# Reshaping a nanobody against a Gilliamella single-stranded DNA-binding protein

Our target is a single-stranded DNA-binding protein from an unclassified Gilliamella, possibly just one domain of it: MKNRVNLIGRLGKDAQLIITKNDSFMLAFSVATGGNKTLWHDVVFFNEEKIEKLESFLKKGALVDIEGYLNPREYERGGNTYKTCSVVANKILILDKPKDKEQPANIEQHHEYTSSINDVTIYDDDIPF

Here is the starting nanobody, numbered sequentially along its chain: QVQLVESGGGSVQAGGSLRLSCAASGVISNIFIAGWFRQAPGKQREFVAAITVKSGSTYYADSVKGRFTITRDNAKNTMYLQMDSLKPEDTAVYYCNAFAKRNSGSYTKYWGQGTQVTVSS

Backbone model:
């Protein structure tokens, strides 16, 4: 069985470091990929030692190469089924440093879609896939 | 054993300000990240803010962004949370915590006992 994702794209805003209920920490961020239509991907990263090295570089406008896998989940609220999907990163490579470059202003405005970024409970209750 | 100790809690009217402090009762070496959580009665504990020692990066929950500021005084090894434009929904017990890296590469976690913040309308 195979579940593999590769993304190259830019962060729309600074990555968020989240301290979980399991006494660990993780990074969460969104990556924009291009085409006729900008596609936004929620990415999570759990490797604490690499987080310590990477967190200062995962800023708005950073260009990243991500290898990981899809983590789709369903949850129910108010009798309705809702879906969320994230990319669980195994490897992150910084391709372009954000502090040395001007970034397009439009990247951050789409990142405001809401429920998956603020729903820490999706990750707090489970061991990372 | 070393414990984190919060101070600066209290009561304030909406729109007011408070400054919380967090200090260790002894020496904690190799702190990577320190932060604040809060818990209102009957609610789950929630993240408020964090600061990394190495890079000085700051992270905030959306509910406090622009109103709260986390800082660290390296000389005193003390962390602060400046809380401005306080709202009644900020009423909670505030806890500080820290993650210190061990030689094994794992992290030791430290928690404070909490300080009450009450914001009346």
């Amino acid at each position: 069985m195979k579940n593999r994702v590769n993304l190259i794209g830019r962060l729309g805003k600074d990555a968020q470091l989240i301290i979980t209920k399991n006494d660990s920490f993780m990074l969460a961020f969104s990556v924009a990929t291009g085409g006729n239509k900008t596609l936004w991907h929620d990415v999570v990263f759990f490797n604490e030692e690499k987080i310590e090295k990477l967190e200062s570089f995962l800023k708005k406008g950073a260009l990243v190469d991500i290898e990981g896998y899809l983590n789709p989940r369903e949850y129910e609220r108010g009798g309705n089924t809702y879906k969320t999907c994230s990319v669980v990163a195994n490897k992150i490579l910084i391709l372009d440093k954000p502090k040395d470059k001007e970034q397009p202003a439009n990247i951050e405005q789409h990142h405001e879609y809401t429920s998956s970024i603020n729903d820490v409970t999706i990750y707090d209750d489970d061991i990372p896939f | 054993q070393v414990q984190l100790v919060e101070s600066g809690g209290g009561s304030v009217q909406a729109g007011g300000s408070l400054r919380l402090s967090c200090a260790a009762s002894g020496v904690i070496s190799n702190i990577f990240i320190a932060g604040w959580f809060r818990q209102a009665p009957g609610k789950q504990r929630e993240f408020v803010a964090a600061i990394t020692v190495k890079s000085g990066s700051t992270y905030y929950a959306d509910s406090v962004k622009g109103r709260f500021t986390i800082t660290r005084d390296n000389a005193k090894n003390t962390m602060y949370l400046q809380m401005d434009s306080l709202k009644p929904e900020d009423t909670a017990v505030y806890y500080c915590n820290a993650f210190a890296k061990r030689n094994s590469g794992s992290y030791t976690k430290y928690w404070g006992q909490g300080t009450q913040v009450t914001v009346s309308s």

Every structure and binding effect we discuss is a computed prediction rather than a measurement.

## Trial 1: F99L and K101Y

We begin in the binder's CDR3, with the starting design as our baseline. Phe99 rests against the target's Ile19, Asp23, Ser24 and Phe25, while Lys101 forms a salt bridge with its Glu52. For the F99L/K101Y variant, predicted binding strength grows sharply, and this becomes the baseline.

The pose shifts. Leu99 meets the target's Phe25 and Glu48, and Tyr101 lies against Glu49, hydrogen-bonding to its backbone. The binder's Ile33 now reaches the target's Ile51, while its Phe32 and Tyr107 leave Phe25. A smaller side chain at 99 may permit a better fit, but we cannot separate the two replacements.

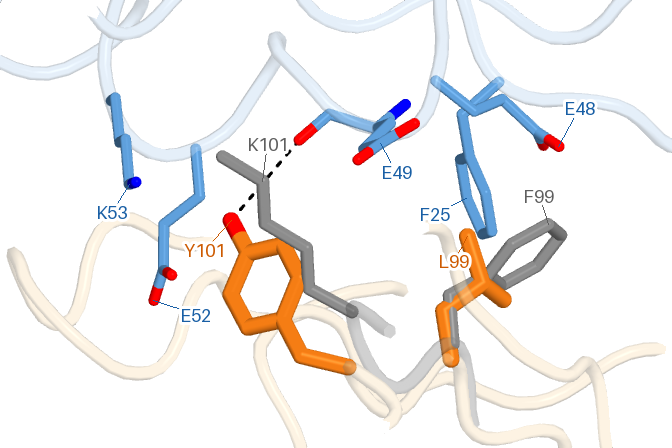
F99L and K101Y near target Phe25, Glu48, Glu49 and Glu52, with old side chains gray, new ones orange and target residues blue. Dashes in these pictures mark polar contacts in a single prediction; the description keeps to bonds found in a majority of the models.

## Trial 2: N103T and Y107S

Also in CDR3, Asn103 has no lasting hold on the target, whereas Tyr107 leans on its Glu48 and Glu49 and hydrogen-bonds to Glu48. Variant N103T/Y107S is predicted to be a badly compromised binder. It cannot be placed reliably, so contacts cannot tell us which replacement matters.

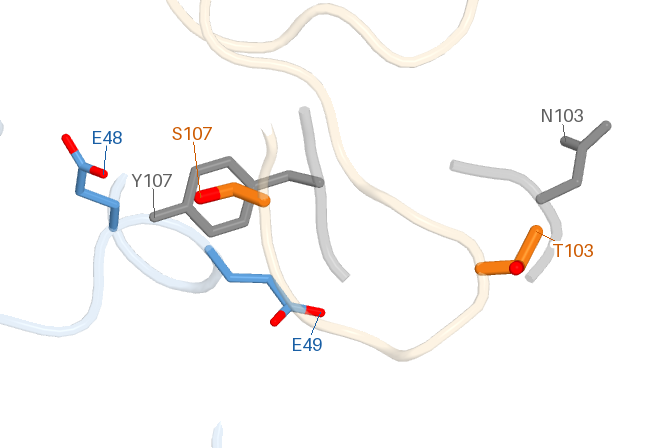
N103T and Y107S beside target Glu48 and Glu49.

## Trial 3: F32K, L99T and K109H

Phe32, in CDR1, covers the target's Glu48, Glu49 and Glu52, and Leu99 touches Phe25 and Glu48. CDR3's Lys109 bonds to the target's Ser24 and pairs with Glu48. The computed call is much worse.

No dependable pose emerges. Lysine might seem to suit those glutamates, but this combination gives up two hydrophobic side chains and, with histidine, probably a salt bridge.

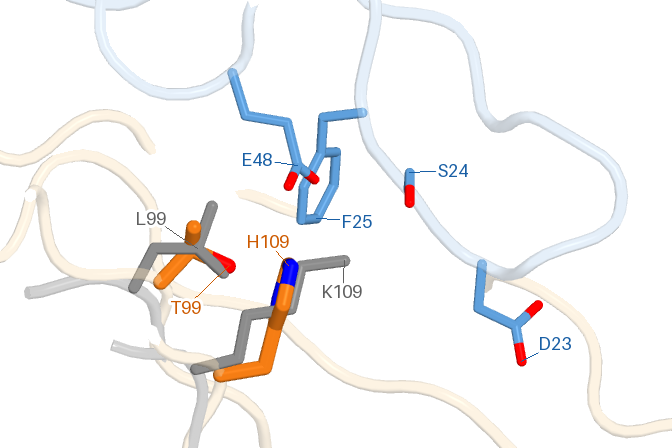
K109H and L99T near target Asp23, Ser24, Phe25 and Glu48.

## Trial 4: F32W and I33V

Now we enlarge Phe32, over the target's glutamates, and shorten its CDR1 neighbor Ile33, which touches the target's Phe25 and Ile51. Predicted binding strength shrinks greatly, and the placement becomes uncertain. Tryptophan may crowd the site, valine may underfill it, or both.

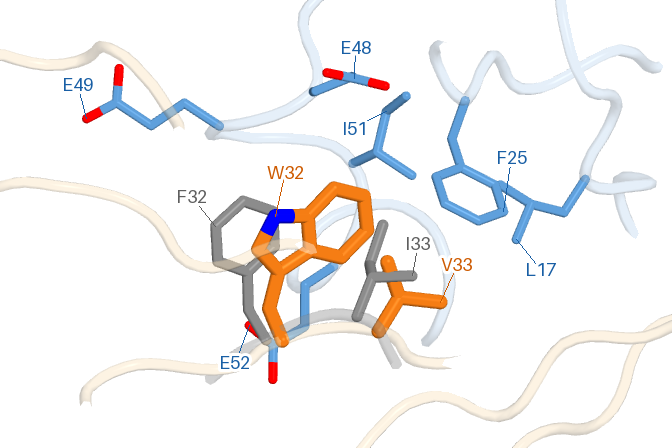
F32W and I33V among target Phe25, Glu48, Glu49, Ile51 and Glu52.

## Trial 5: Y59H and L99R

CDR2's Tyr59 lies along the target's Gln16 and Leu17 and hydrogen-bonds to Glu55. Leu99 still sits against Phe25. This variant is modelled as a much poorer binder, with no trustworthy pose. Histidine has less reach than tyrosine, and arginine may bring an awkward charge to a hydrophobic contact.

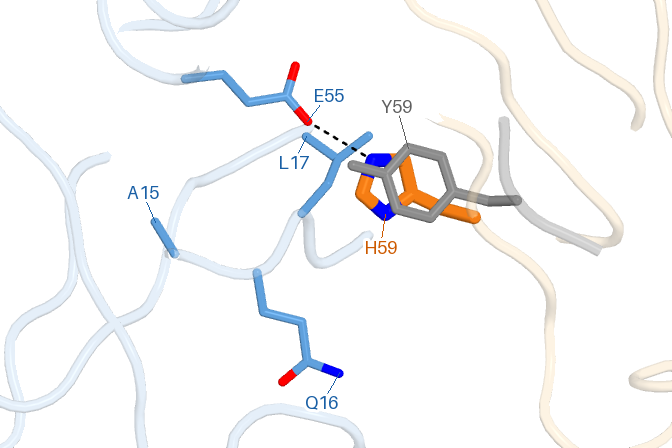
Y59H beside target Gln16, Leu17 and Glu55.

## Trial 6: Y101R and K109Y

Here the positive charge moves within CDR3. Tyr101 holds the target's Glu49, and Lys109 holds its Ser24 and Glu48. The predicted call is far worse.

The complex is too uncertain to read. Tyrosine at 109 cannot form a salt bridge, and flexible arginine may be a poor substitute for the ring at 101.

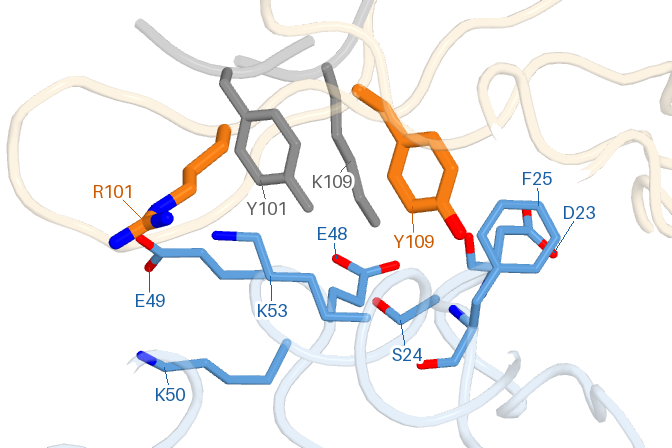
K109Y and Y101R near target Ser24, Glu48 and Glu49.

## Trial 7: Y59K and L99H

We return to Tyr59, beside the target's Leu17 and Glu55, and Leu99, beside its Phe25. Expected binding strength falls steeply, and no clear pose forms. As in trial 5, both positions become more polar, which plausibly weakens their packing.

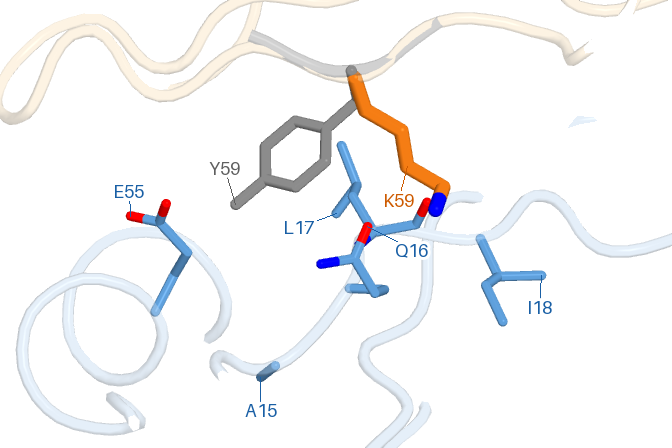
Y59K near target Gln16, Leu17 and Glu55.

## Trial 8: Y59P and Y107K

These replacements remove two binder tyrosines, one bonded to the target's Glu55 and the other to its Glu48. Variant Y59P/Y107K is predicted to be severely compromised, and its position is unresolved. Proline cannot supply the hydrogen bond and may distort the strand, although lysine could share the blame.

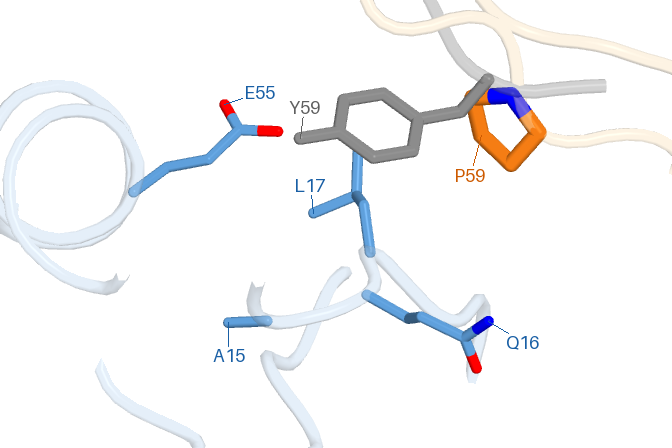
Y59P near target Gln16, Leu17 and Glu55.

## Trial 9: T52I, G105D and K109R

CDR2's Thr52 touches and hydrogen-bonds to the target's Glu55. In CDR3, Gly105 makes no regular contact, and Lys109 engages the target's Ser24 and Glu48. The computed call is better, so we carry all three into the baseline.

Ile52 gives up the hydrogen bond but lies against both Glu52 and Glu55 of the target. Arg109 keeps the Glu48 salt bridge and bonds to the backbone of Asp23, while Asp105 only grazes Glu49 and Lys50. Glutamate has a nonpolar stem, so broader packing at 52 may help, though no replacement is tested alone.

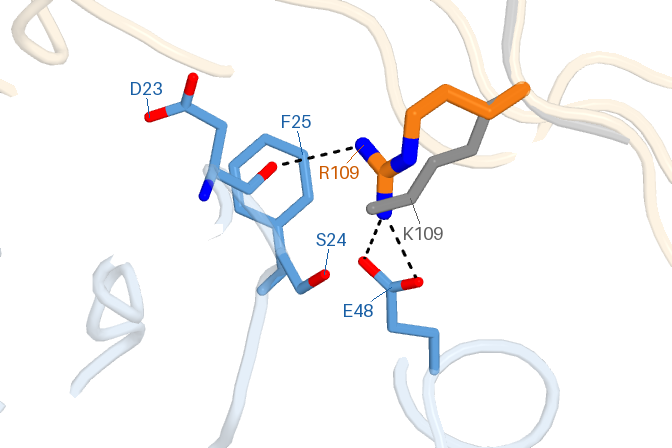
K109R near target Asp23, Ser24, Phe25 and Glu48.

## Trial 10: I33F, I52L and Y101K

Ile33 touches the target's Phe25 and Ile51, and Ile52 its Glu52 and Glu55. Tyr101 now bonds to Glu52 as well as the Glu49 backbone. For this variant, predicted binding strength drops heavily.

No reliable arrangement appears. Two hydrophobic side chains change shape and a hydrogen-bonding ring disappears, and any of these could spoil the fit.

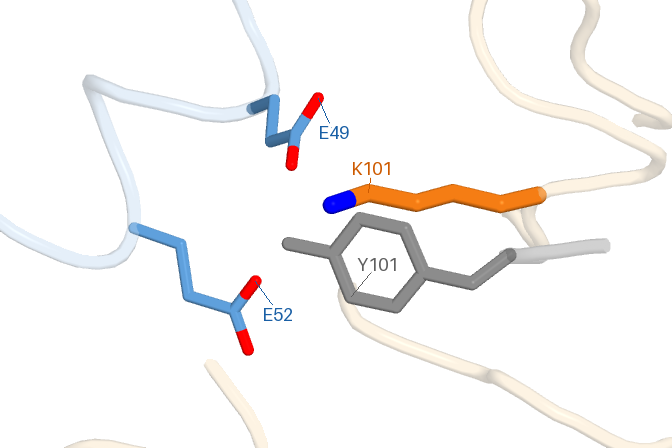
Y101K beside target Glu49 and Glu52.

## Trial 11: F32L and G56R

Phe32 spans three target glutamates, while CDR2's Gly56 has no consistent partner. The variant is expected to be a much weaker binder.

Leu32 reaches only the target's Glu52, and Arg56 finds nothing to hold. The binder also loses hydrogen bonds from Lys54 to Glu52 and from Tyr101 to Glu49, along with Leu99's contact with Phe25. This suggests that the ring at 32 supports its neighbors, though arginine may contribute to the loss.

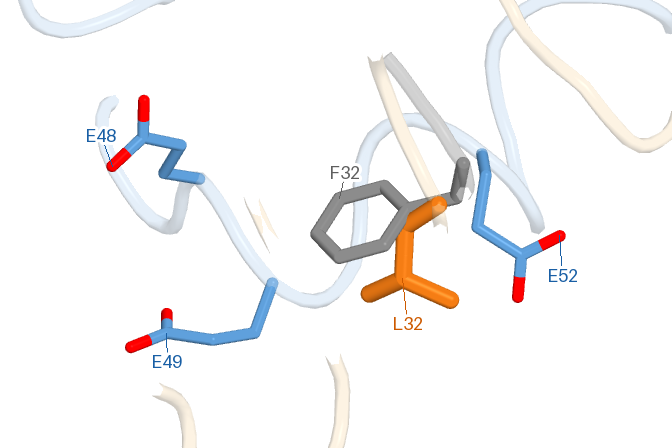
F32L beside target Glu48, Glu49 and Glu52.

## Trial 12: V53I and Y107S

CDR2's Val53 just brushes the target's Glu52, and Tyr107 engages its Glu48 and Glu49. The predicted call is no real difference, so we keep the baseline.

Ile53 remains peripheral. Ser107 touches the target's Glu49 and hydrogen-bonds to it, including through its own backbone. That may offset the missing ring and two lost contacts, binder Tyr59 against Glu55 and Leu99 against Phe25. Trial 2's loss may therefore reflect N103T or the earlier baseline.

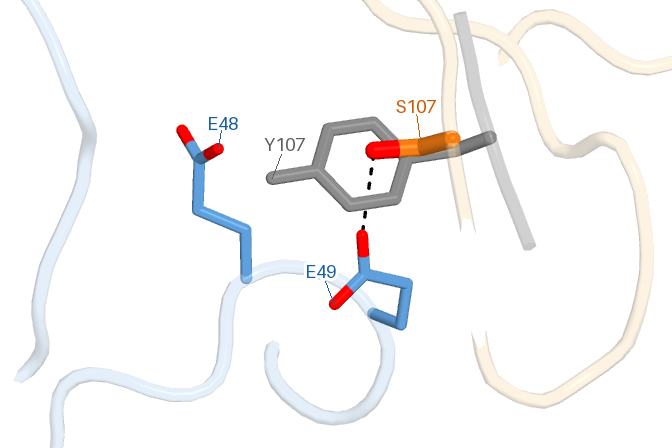
Y107S beside target Glu48 and Glu49.

## Trial 13: I33V, S104I and D105L

Ile33 bridges the target's Phe25 and Ile51. In CDR3, Ser104 skims its Lys50, and Asp105 skims Glu49 and Lys50. Modelled binding strength shrinks markedly.

Val33 keeps Phe25 but loses Ile51. Ile104 finds no stable partner, and Leu105 hardly reaches Glu49. The shorter side chain at 33 may leave a gap, while the new hydrophobic loop residues seem to offer little in return.

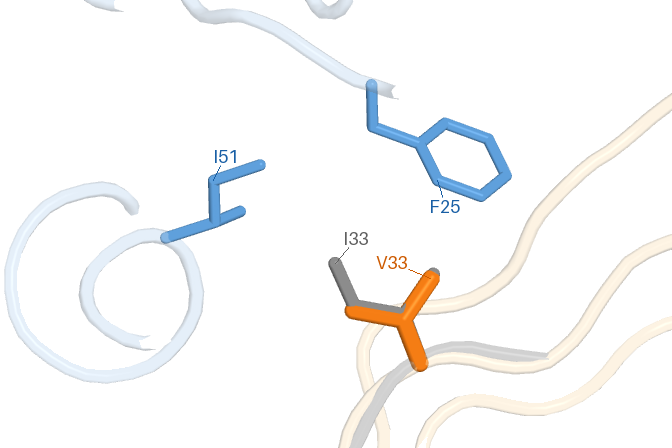
I33V beside target Phe25 and Ile51.

## Trial 14: T58A, Y107S and R109K

CDR2's Thr58 has no persistent target contact. Tyr107 engages the target's Glu48 and Glu49, and Arg109 its Asp23 and Glu48. This variant is predicted to be about equivalent to the baseline, which stays.

Ala58 remains uninvolved, Ser107 again bonds to Glu49, and Lys109 keeps both of arginine's interactions. Either long, positive side chain seems to serve at 109.

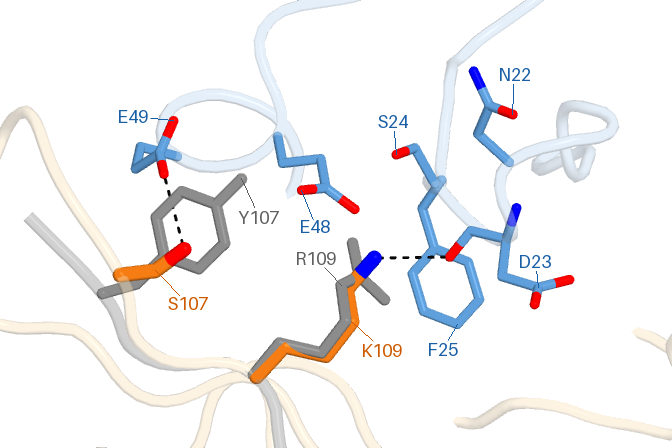
R109K and Y107S near target Asp23, Glu48 and Glu49.

## Trial 15: I52V and Y101A

We trim Ile52, against the target's Glu52 and Glu55, and Tyr101, bonded to its Glu49 and Glu52. The computed call is much worse. Val52 keeps both partners, but Ala101 loses its grip entirely, making the missing tyrosine the likelier cause.

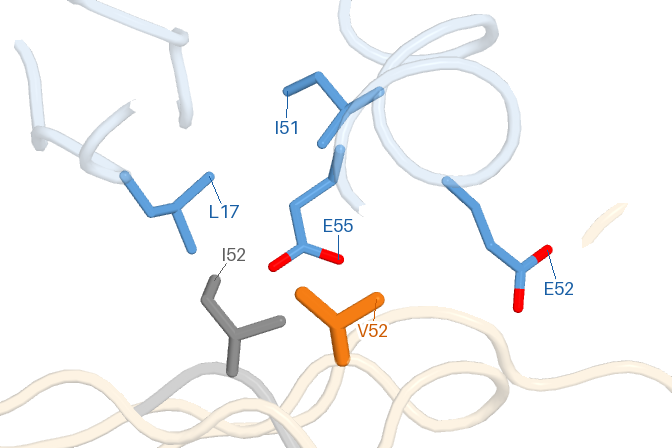
I52V near target Ile51, Glu52 and Glu55.

## Trial 16: S55T, T58A and R109S

CDR2's Ser55 hydrogen-bonds to the target's Glu55, Thr58 is unengaged, and Arg109 holds the target's Asp23 and Glu48. Predicted binding strength declines.

Thr55 keeps its bond and adds contact with the target's Ser56, while Ala58 stays free. Ser109 holds neither former partner, and the binder's Tyr107 slips off Glu49. Since trial 14 tolerates T58A, losing charge and reach at 109 is the likeliest explanation.

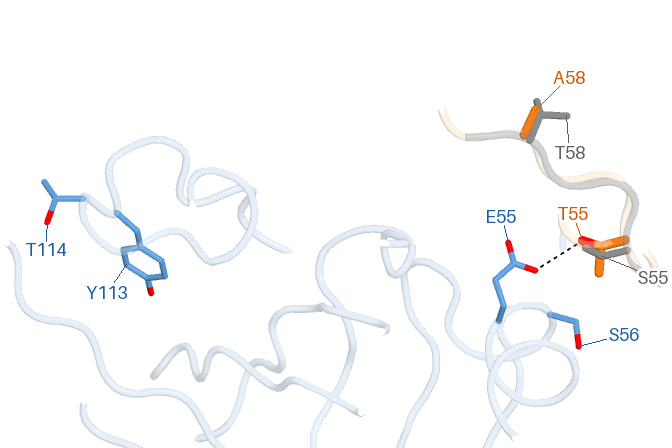
S55T and T58A with target Glu55, Ser56, Tyr113 and Thr114.

## Trial 17: I33L, V53I and Y107N

Ile33 touches the target's Phe25 and Ile51, Val53 grazes its Glu52, and Tyr107 holds Glu48 and Glu49. The variant is modelled as a greatly compromised binder.

Leu33 misses Ile51, Ile53 stays marginal, and Asn107 disengages. The binder's Arg102 gains a salt bridge and a backbone hydrogen bond to Glu49, but Tyr101 loses its bond there and Tyr59 stops leaning on Glu55. Leucine and isoleucine are isomers, so branching may matter at 33, although asparagine is also a suspect.

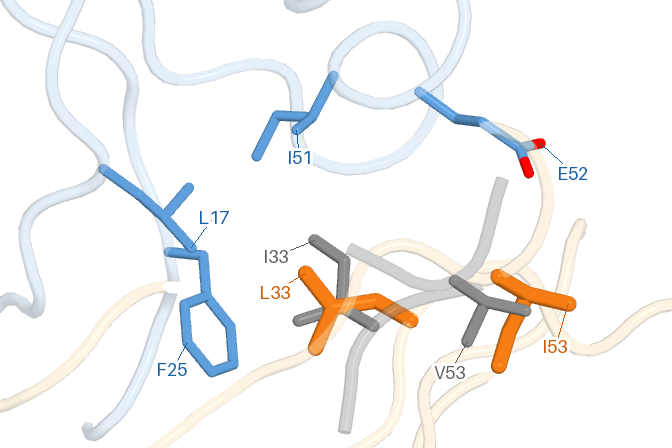
I33L and V53I near target Phe25, Ile51 and Glu52.

## Trial 18: I33T, S57Y and T58E

Ile33 sits on the target's hydrophobic pair, CDR2's Ser57 hydrogen-bonds to its Glu55, and Thr58 has no regular partner. The predicted call is far worse, with no convincing pose. Polarity at 33, bulk at 57 or added negative charge near an acidic surface could each be responsible.

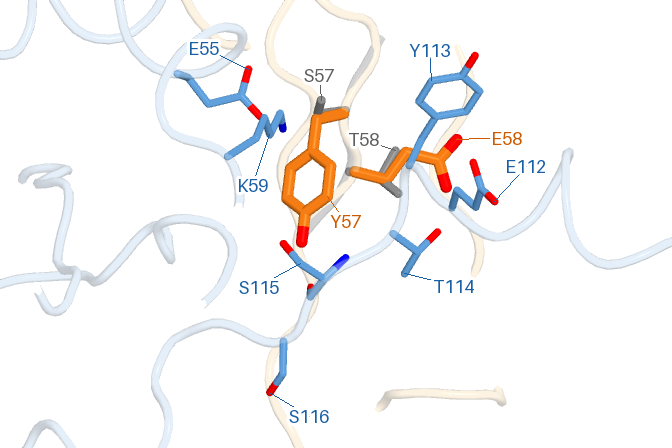
S57Y and T58E with target Glu55, Lys59, Tyr113 and Thr114.

## What this target wants

The best design overall comes from trial 9 and carries T52I, F99L, K101Y, G105D and K109R. It is predicted to bind far better than the start, with moderate confidence in the interface.

Its sequence is: QVQLVESGGGSVQAGGSLRLSCAASGVISNIFIAGWFRQAPGKQREFVAAIIVKSGSTYYADSVKGRFTITRDNAKNTMYLQMDSLKPEDTAVYYCNALAYRNSDSYTRYWGQGTQVTVSS

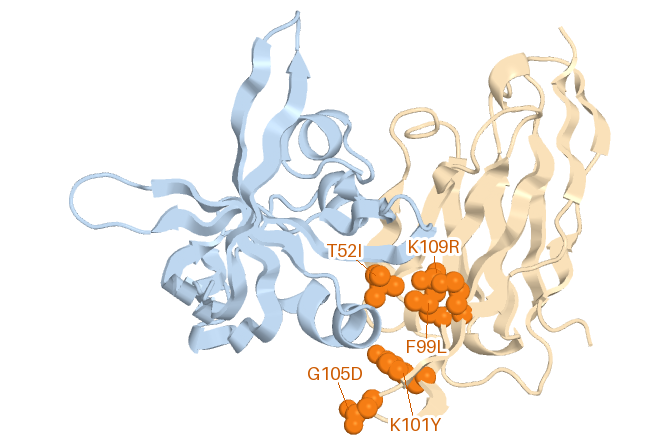
The final complex, with the target pale blue, the binder pale orange and side chains changed from the start as orange spheres.

The predictions favor hydrophobic cover for the target's Ile19, Phe25 and Ile51. The binder's framework Phe37 and Phe47 cover the first two, Leu99 adds to Phe25, and Ile33 links Phe25 with Ile51.

Along the target's acidic helix, they favor packing combined with hydrogen bonds. Binder Phe32 and Ile52 supply surface, Tyr59 and Tyr101 supply both, and Ser55 and Ser57 offer small hydroxyls to the target's Glu55. Position 109 favors arginine or lysine, reaching the target's Asp23 and Glu48, while 107 can accept tyrosine or serine.

The predictions argue against reshaping Ile33, replacing the rings at 32, 59 and 101, making 99 polar or shortening 109, though all this evidence comes from combined replacements. Above all, avoid trading a well-fitted side chain for a positive charge simply because the target is acidic.